# Nanobody substitutions against a HigA family antidote protein

The target was a bacterial addiction module antidote protein of the HigA family.

Target sequence: MLRTKRLPNIHPGEVLREEFMQPLGLSSYRLAKELHVTQPRVNDLVLEKRGVTADMALRLGTYFATGPEFWMNLQQAFELEEAQRAAGTSVSKIRPRDSQKAGQALRPPL

Starting nanobody, numbered sequentially along the chain: QVQLVESGGGLVQVGGSLRLSCVVSGSYSRYAIMGWYRQAPGKRREMVADINPFGNTKYAGSVKGRFTISRDNAKKTSYLQMNNVKPEDTGVYYCRLYLADGYWGQGTQVTVSS

Here is the predicted structure of the unmutated complex.
Amino acid sequence: MLRTKRLPNIHPGEVLREEFMQPLGLSSYRLAKELHVTQPRVNDLVLEKRGVTADMALRLGTYFATGPEFWMNLQQAFELEEAQRAAGTSVSKIRPRDSQKAGQALRPPL
Amino acid sequence: QVQLVESGGGLVQVGGSLRLSCVVSGSYSRYAIMGWYRQAPGKRREMVADINPFGNTKYAGSVKGRFTISRDNAKKTSYLQMNNVKPEDTGVYYCRLYLADGYWGQGTQVTVSS
């Protein structure tokens, strides 16, 4: 039986904090001013209490010149990994539609 | 410690194709954006294309539909496929690696001739 250690899931707030704010010396206060948002919105993201919304992705993507998709992809990857960890094996019991059609081969479509 | 080395530049006929490569060496963030910029004589350096680690791309309007950026993360390489080149595409092409900080290659000359 193989043993696997799961790495911690990477929240977009960690990327914002570690890859942008710390190297650039940006505080949550200063970033909130630059993004034209409230400081709690930035703090909550940096502390990983909230995800990146599309609105925040547009603002971050503009300010850091990454484009909004960079931030939406980080959020999507985080959410999918969280969902996979929570789902266990329950999703694997869903039969793909083509498999269901093969199981109904005796019933022709219209 | 990060080095960017461009290759593949040279002379190309109008309407022709050319592929530029940029190999990155050294330690850099897995989230870094790879890009290509160019500078024509007497003009400012301008963005041509960017690609993030997730494969999202961005293009200057003047090259959209003609140029394609791609990356191979395992080889630490970005590529710029230049199709249907025009005289206006002549210039020095610079590879860029960017996140918080940015790095530049030395540049490779592309000359479009008739």

All structures and binding outcomes described here were computed predictions, not measurements.

## CDR1 and CDR3

In round 1, S29->Y unfavorably shifted predicted binding to the target. The CDR1 serine had formed a hydrogen bond with E19 on a target helix, whereas the tyrosine made no lasting contact and the binder took a different pose. Both side chains carry a hydroxyl, but tyrosine probably held it too far from the backbone to reach the same partner.

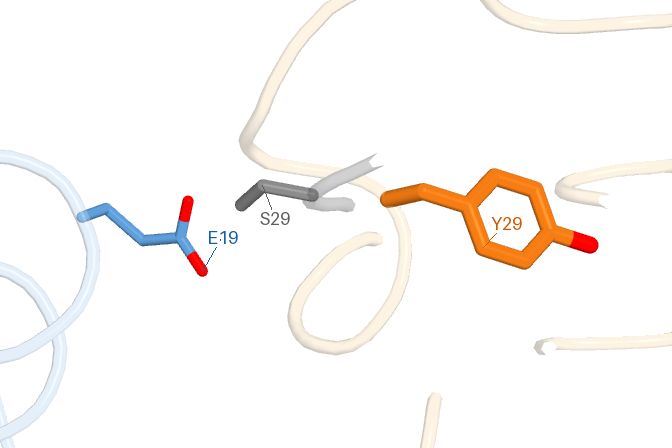
S29->Y beside target E19, with the old side chain in gray, the new one in orange and target residues in blue. The close-ups each come from a single predicted structure, whose polar contacts are dashed; only those that persist from model to model count as bonds in the text.

In round 2, L99->M seemed to strongly disfavor modelled complex formation relative to the best design so far, still the starting nanobody. This CDR3 leucine had rested against target E19, F20 and F70, and with methionine no reliable pose emerged. Methionine is also hydrophobic, so the loss suggested that this aromatic patch needed leucine's particular shape.

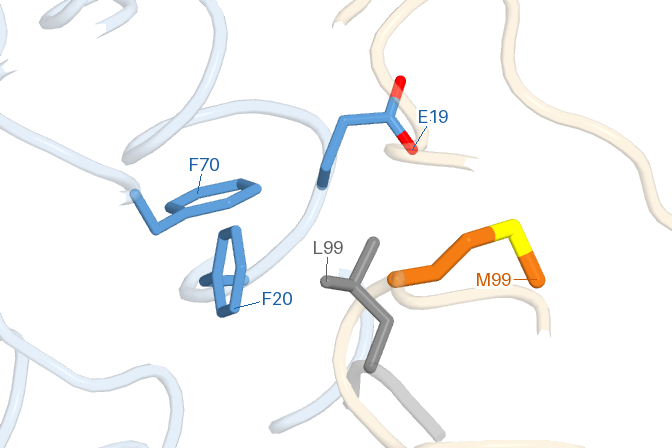
L99->M with target E19, F20 and F70.

With Y98->Q in round 3, the binder was predicted to bind far less avidly. The CDR3 tyrosine had only grazed target F64 and A65, yet the glutamine variant could not be placed with confidence. Such light contact did not explain the size of the effect.

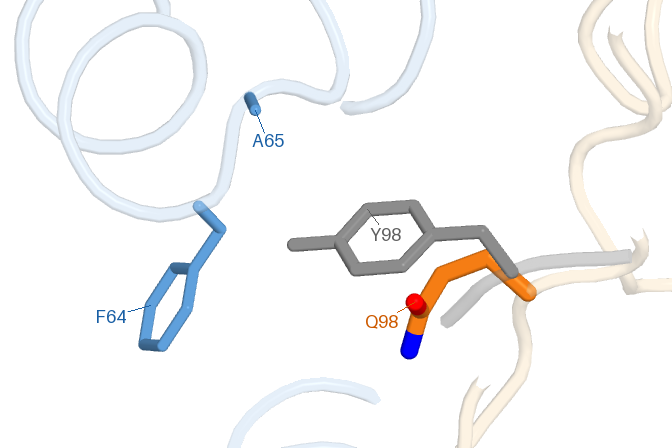
Y98->Q laid onto the earlier pose, near target F64 and A65.

In round 4, I33->V appeared to impair predicted binding severely. The CDR1 isoleucine had sat against T66 in a target loop, and the valine variant had no dependable pose. Valine keeps the branching but is one carbon shorter, so the contact may have relied on isoleucine's full reach.

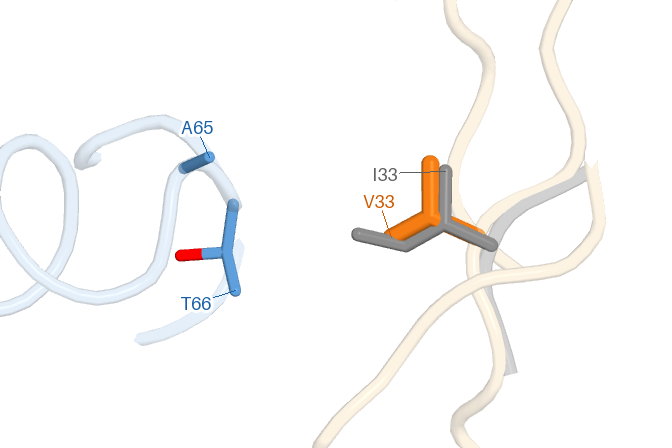
I33->V with target A65 and T66.

In round 5, Y98->V shifted predicted binding sharply for the worse. In place of tyrosine's light touch on target F64 and A65, the variant gave no credible binding arrangement. Neither a polar nor a small hydrophobic residue had stood in for the ring, which perhaps supported the shape of CDR3.

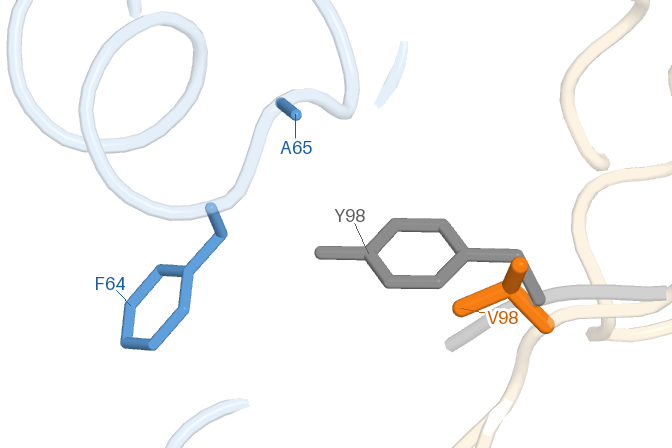
Y98->V laid onto the earlier pose, near target F64 and A65.

In round 6, Y31->L seemed to greatly disfavor the modelled complex. This CDR1 tyrosine had spanned the target's helical residues V15, E19, F70 and L74, and with leucine the binder's placement became uncertain. A broad, flat ring plausibly covered this largely hydrophobic surface in a way the shorter side chain could not.

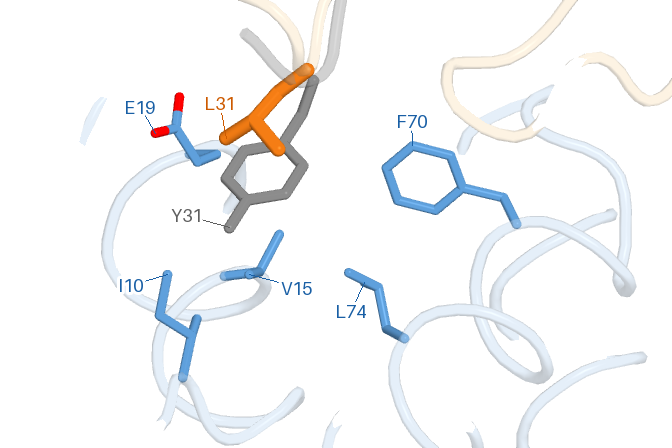
Y31->L laid onto the earlier pose, among target I10, V15, E19, F70 and L74.

With D101->L in round 7, the binder was expected to bind more avidly. The CDR3 aspartate had made no consistent contact, while the leucine brushed target L24. That contact was marginal, so removing a negative charge near a hydrophobic patch may also have helped. The substitution was kept in the best design so far.

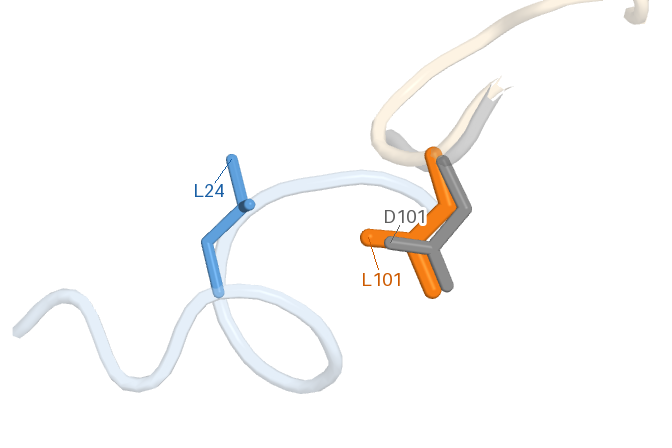
D101->L beside target L24.

## CDR2 and the surface around target T66 and N73

In round 8, N56->D appeared to have essentially no effect on predicted binding. The CDR2 asparagine had leaned on target E69 and formed a hydrogen bond with target N73. Aspartate retained that bond but lost the E69 contact, possibly through repulsion between like charges. A hydrogen bond from binder Y98 to the backbone of target A65 also disappeared. The N73 bond may have mattered more than either loss, and N56 stayed.

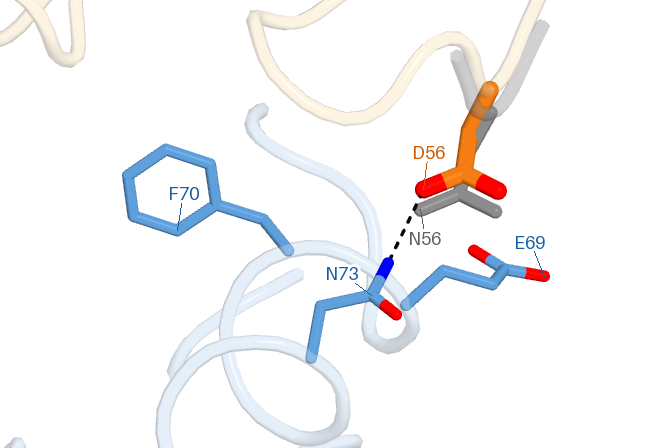
N56->D with target E69, F70 and N73.

In round 9, K58->R, placed in the best design so far, favorably shifted predicted binding. The CDR2 lysine had only skimmed target A65 and G67, whereas arginine donated a hydrogen bond to the A65 backbone and lay against T66. Since the charge was unchanged, the gain likely came from arginine's longer reach and flat guanidinium group, which suits exposed backbone carbonyls in a loop. R58 was carried forward alongside L101.

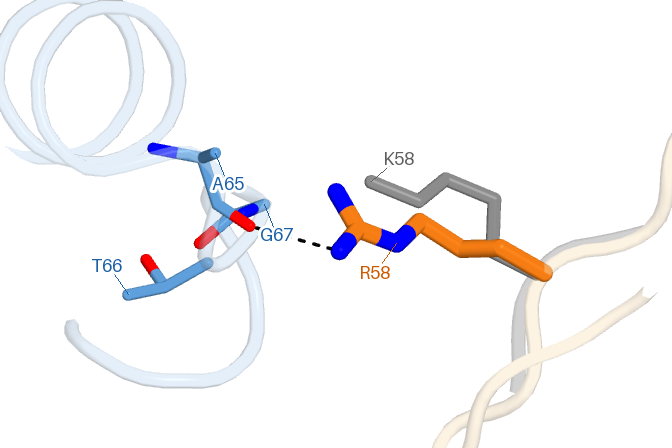
K58->R with target A65, T66 and G67.

In round 10, I33->T/P53->F seemed to strongly disfavor modelled complex formation. Binder I33 had contacted target T66, and P53 in CDR2 had contacted target F70, but the variant yielded no trustworthy pose. Threonine is shorter and more polar than isoleucine, while phenylalanine is much bulkier than proline. Either could have been responsible, although shortening position 33 had already been costly on its own.

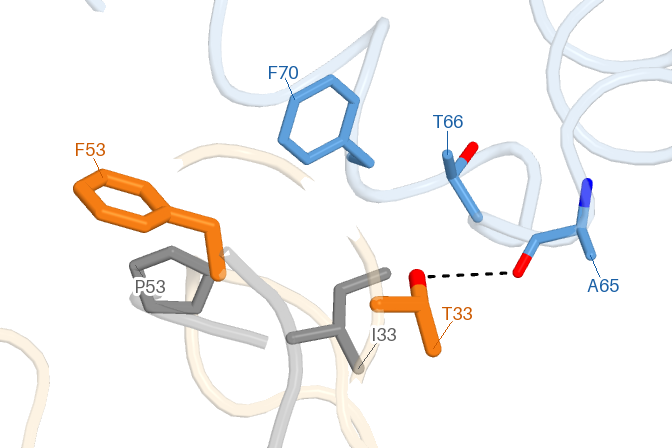
I33->T/P53->F with target A65, T66 and F70.

## Binder residues around target E19 and F70

With I33->Y/L99->M in round 11, the binder was predicted to bind much less avidly. The isoleucine had met target T66 and the leucine target E19, F20 and F70, and without them no convincing pose was found. L99->M alone had caused a similar collapse, so this round said little about tyrosine at position 33.

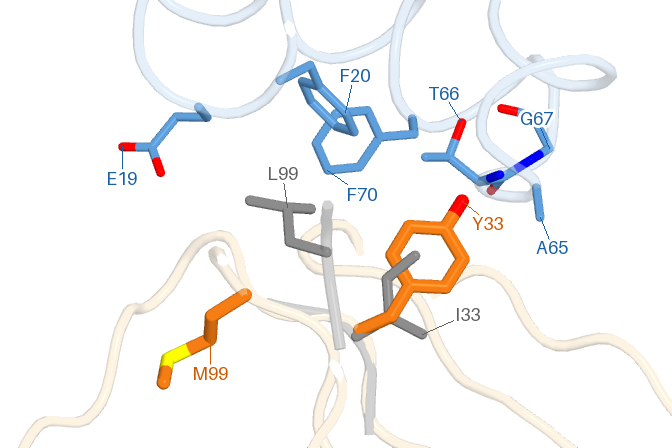
I33->Y/L99->M laid onto the earlier pose, with target E19, F20, T66 and F70.

In round 12, P53->V appeared to leave predicted binding about the same. The proline had lain against target F70, and valine made no persistent contact. That contact therefore seemed dispensable, perhaps because binder Y31 and L99 also covered F70. The best design so far kept its proline.

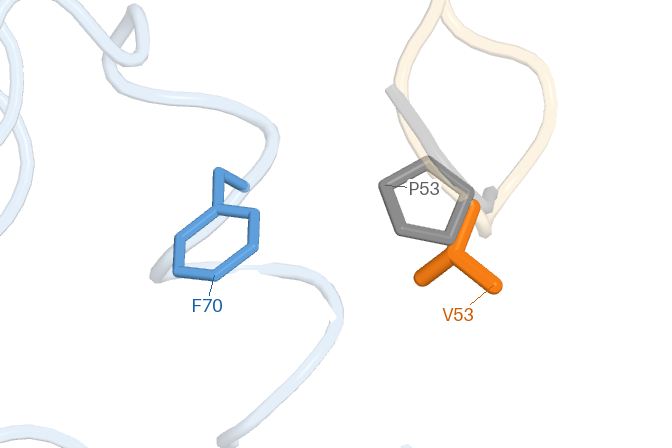
P53->V beside target F70.

In round 13, S29->G shifted predicted binding steeply downward. Glycine removed the side chain that had bonded to target E19, and the pose became unreliable. It may also have loosened CDR1. Together with the tyrosine result, this pointed to a need for a short hydrogen bond donor at position 29.

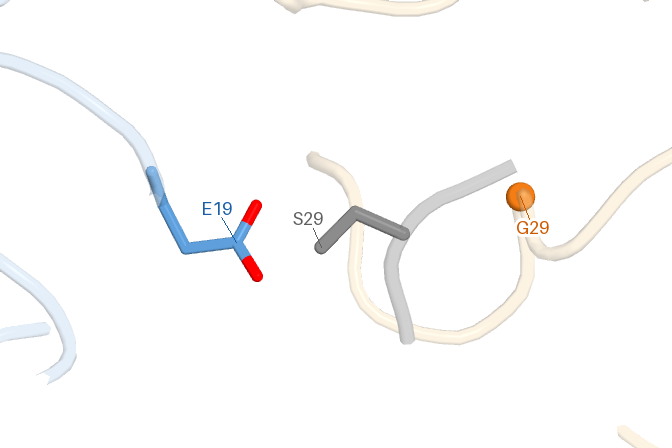
S29->G laid onto the earlier pose, beside target E19.

In round 14, S29->G/L99->I seemed to heavily disfavor the modelled complex. The serine had bonded to target E19, and the leucine had nestled against target E19, F20 and F70. The variant could not be positioned with confidence, but glycine alone had already done as much, so the effect of isoleucine remained unresolved.

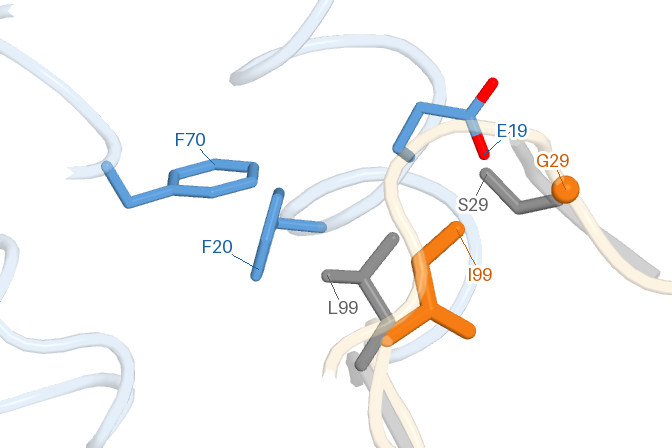
S29->G/L99->I with target E19, F20 and F70.

With A100->Q/L101->I in round 15, the binder was expected to bind less avidly. In the best design so far, A100 had sat against target F20 and L24, whereas glutamine met P23 and L24. Isoleucine lost the faint contact of L101 with target L24, and binder L99 came away from target F70. The substitutions may have nudged CDR3 off its hydrophobic seat, though their separate contributions were unknown.

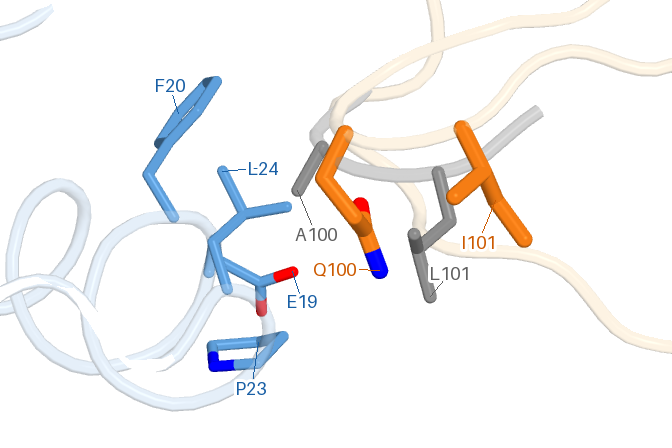
A100->Q/L101->I with target E19, F20, P23 and L24.

## CDR2 and CDR3 on either side of target F70

In round 16, N56->T/Y98->F appeared to improve predicted binding. Threonine preserved asparagine's contact with target E69 and its hydrogen bond to N73, while phenylalanine grazed target A65 as tyrosine had. The differences lay elsewhere: binder N52 gained a hydrogen bond to target N73, and binder F54 lost contact with target F70. A small resettling of CDR2 might have explained the gain, but neither substitution was tested alone. Both entered the best design so far.

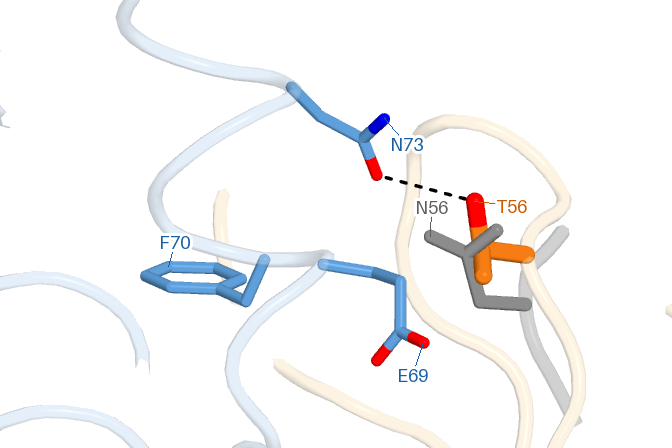
N56->T with target E69, F70 and N73.

In round 17, L99->M, placed in this updated design, again shifted predicted binding far in the unfavorable direction. Where leucine had fitted against target E19, F20 and F70, methionine only brushed E19 and F20 and no longer met F70. This supported the inference that a flexible, unbranched chain filled the site poorly.

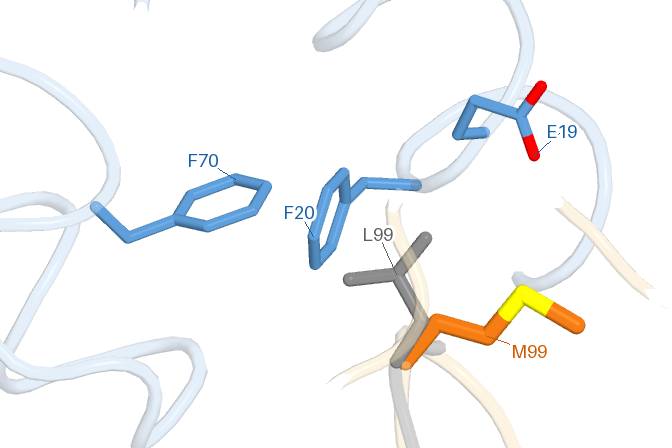
L99->M with target E19, F20 and F70.

In round 18, R58->N seemed to strongly disfavor modelled complex formation. Arginine's bond to the target A65 backbone and its contact with T66 gave way to glancing contacts with target E69 and N73 as the pose shifted. Binder N52 and T56 both lost their bonds to N73, and T56 also left E69. Asparagine was probably too short to hold the target loop, and the rest of CDR2 appeared to depend on that hold.

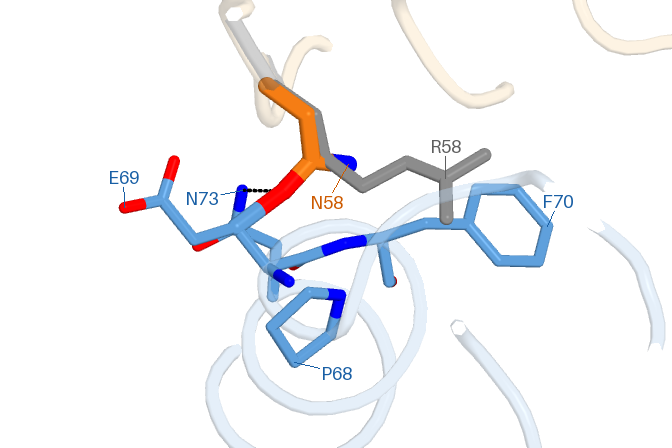
R58->N with the earlier binder laid onto the new pose, near target P68, E69, F70 and N73.

With R58->L/L99->V in round 19, the binder was predicted to bind far less avidly. Arginine had engaged target A65 and T66, and leucine target E19, F20 and F70, but the variant had no well-defined pose. A leucine side chain at position 58 cannot donate a hydrogen bond, and valine at 99 has less reach. Both positions had been sensitive individually, so neither substitution could be singled out.

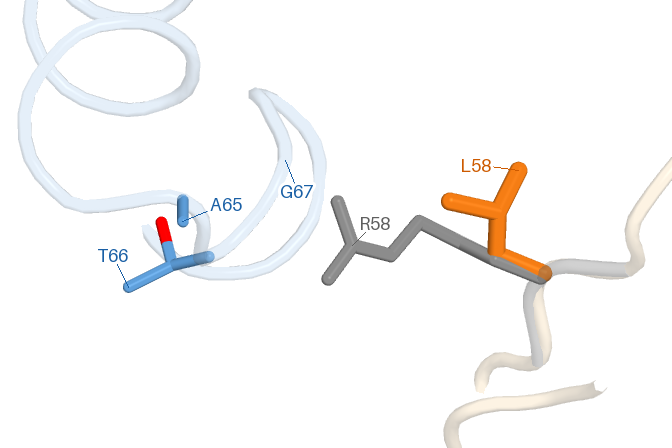
R58->L/L99->V laid onto the earlier pose, with target A65, T66 and G67.

## The resulting design and the target's preferences

The best design overall came from round 16 and carried N56->T/K58->R/Y98->F/D101->L. Its interface was modelled with confidence, and its predicted binding was far better than that of the starting nanobody.

Final sequence: QVQLVESGGGLVQVGGSLRLSCVVSGSYSRYAIMGWYRQAPGKRREMVADINPFGTTRYAGSVKGRFTISRDNAKKTSYLQMNNVKPEDTGVYYCRLFLALGYWGQGTQVTVSS

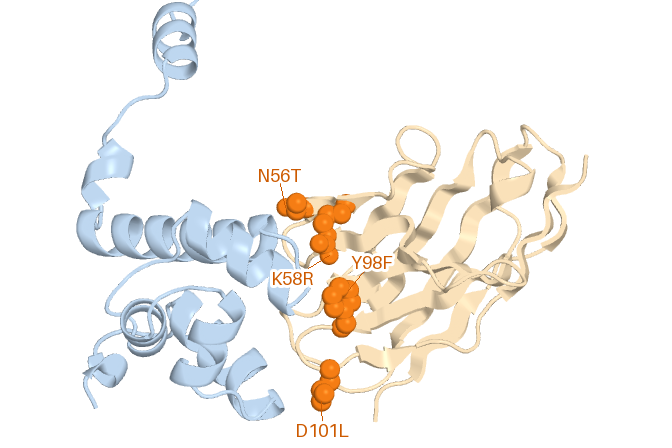
The whole final complex, with the target in pale blue, the binder in pale orange and side chains that differ from the start as orange spheres.

On the target's helical surface, the predictions favored closely fitted hydrophobic side chains: an aromatic Y31 across V15, E19, F70 and L74, and L99 against E19, F20 and F70. Binder I33 bridged target T66 and F70 and seemed to need its full length. Near target L24, leucine was preferred to aspartate at binder position 101, next to the small A100. An aromatic ring at binder position 98 also seemed necessary, despite its limited contact.

Around this core, the predictions favored well-placed hydrogen bonds: the short S29 to target E19, the long R58 to the backbone of target A65, and N52 and T56 to target N73, which binder F54 also flanked. Binder position 56 accommodated several small polar residues, and position 53 tolerated valine.

The predictions argued against tyrosine or glycine at binder position 29, losing the rings at 31 or 98, and shortening 33 or 58. Even conservative exchanges, valine at 33 and methionine at 99, were predicted to cost much of the binding.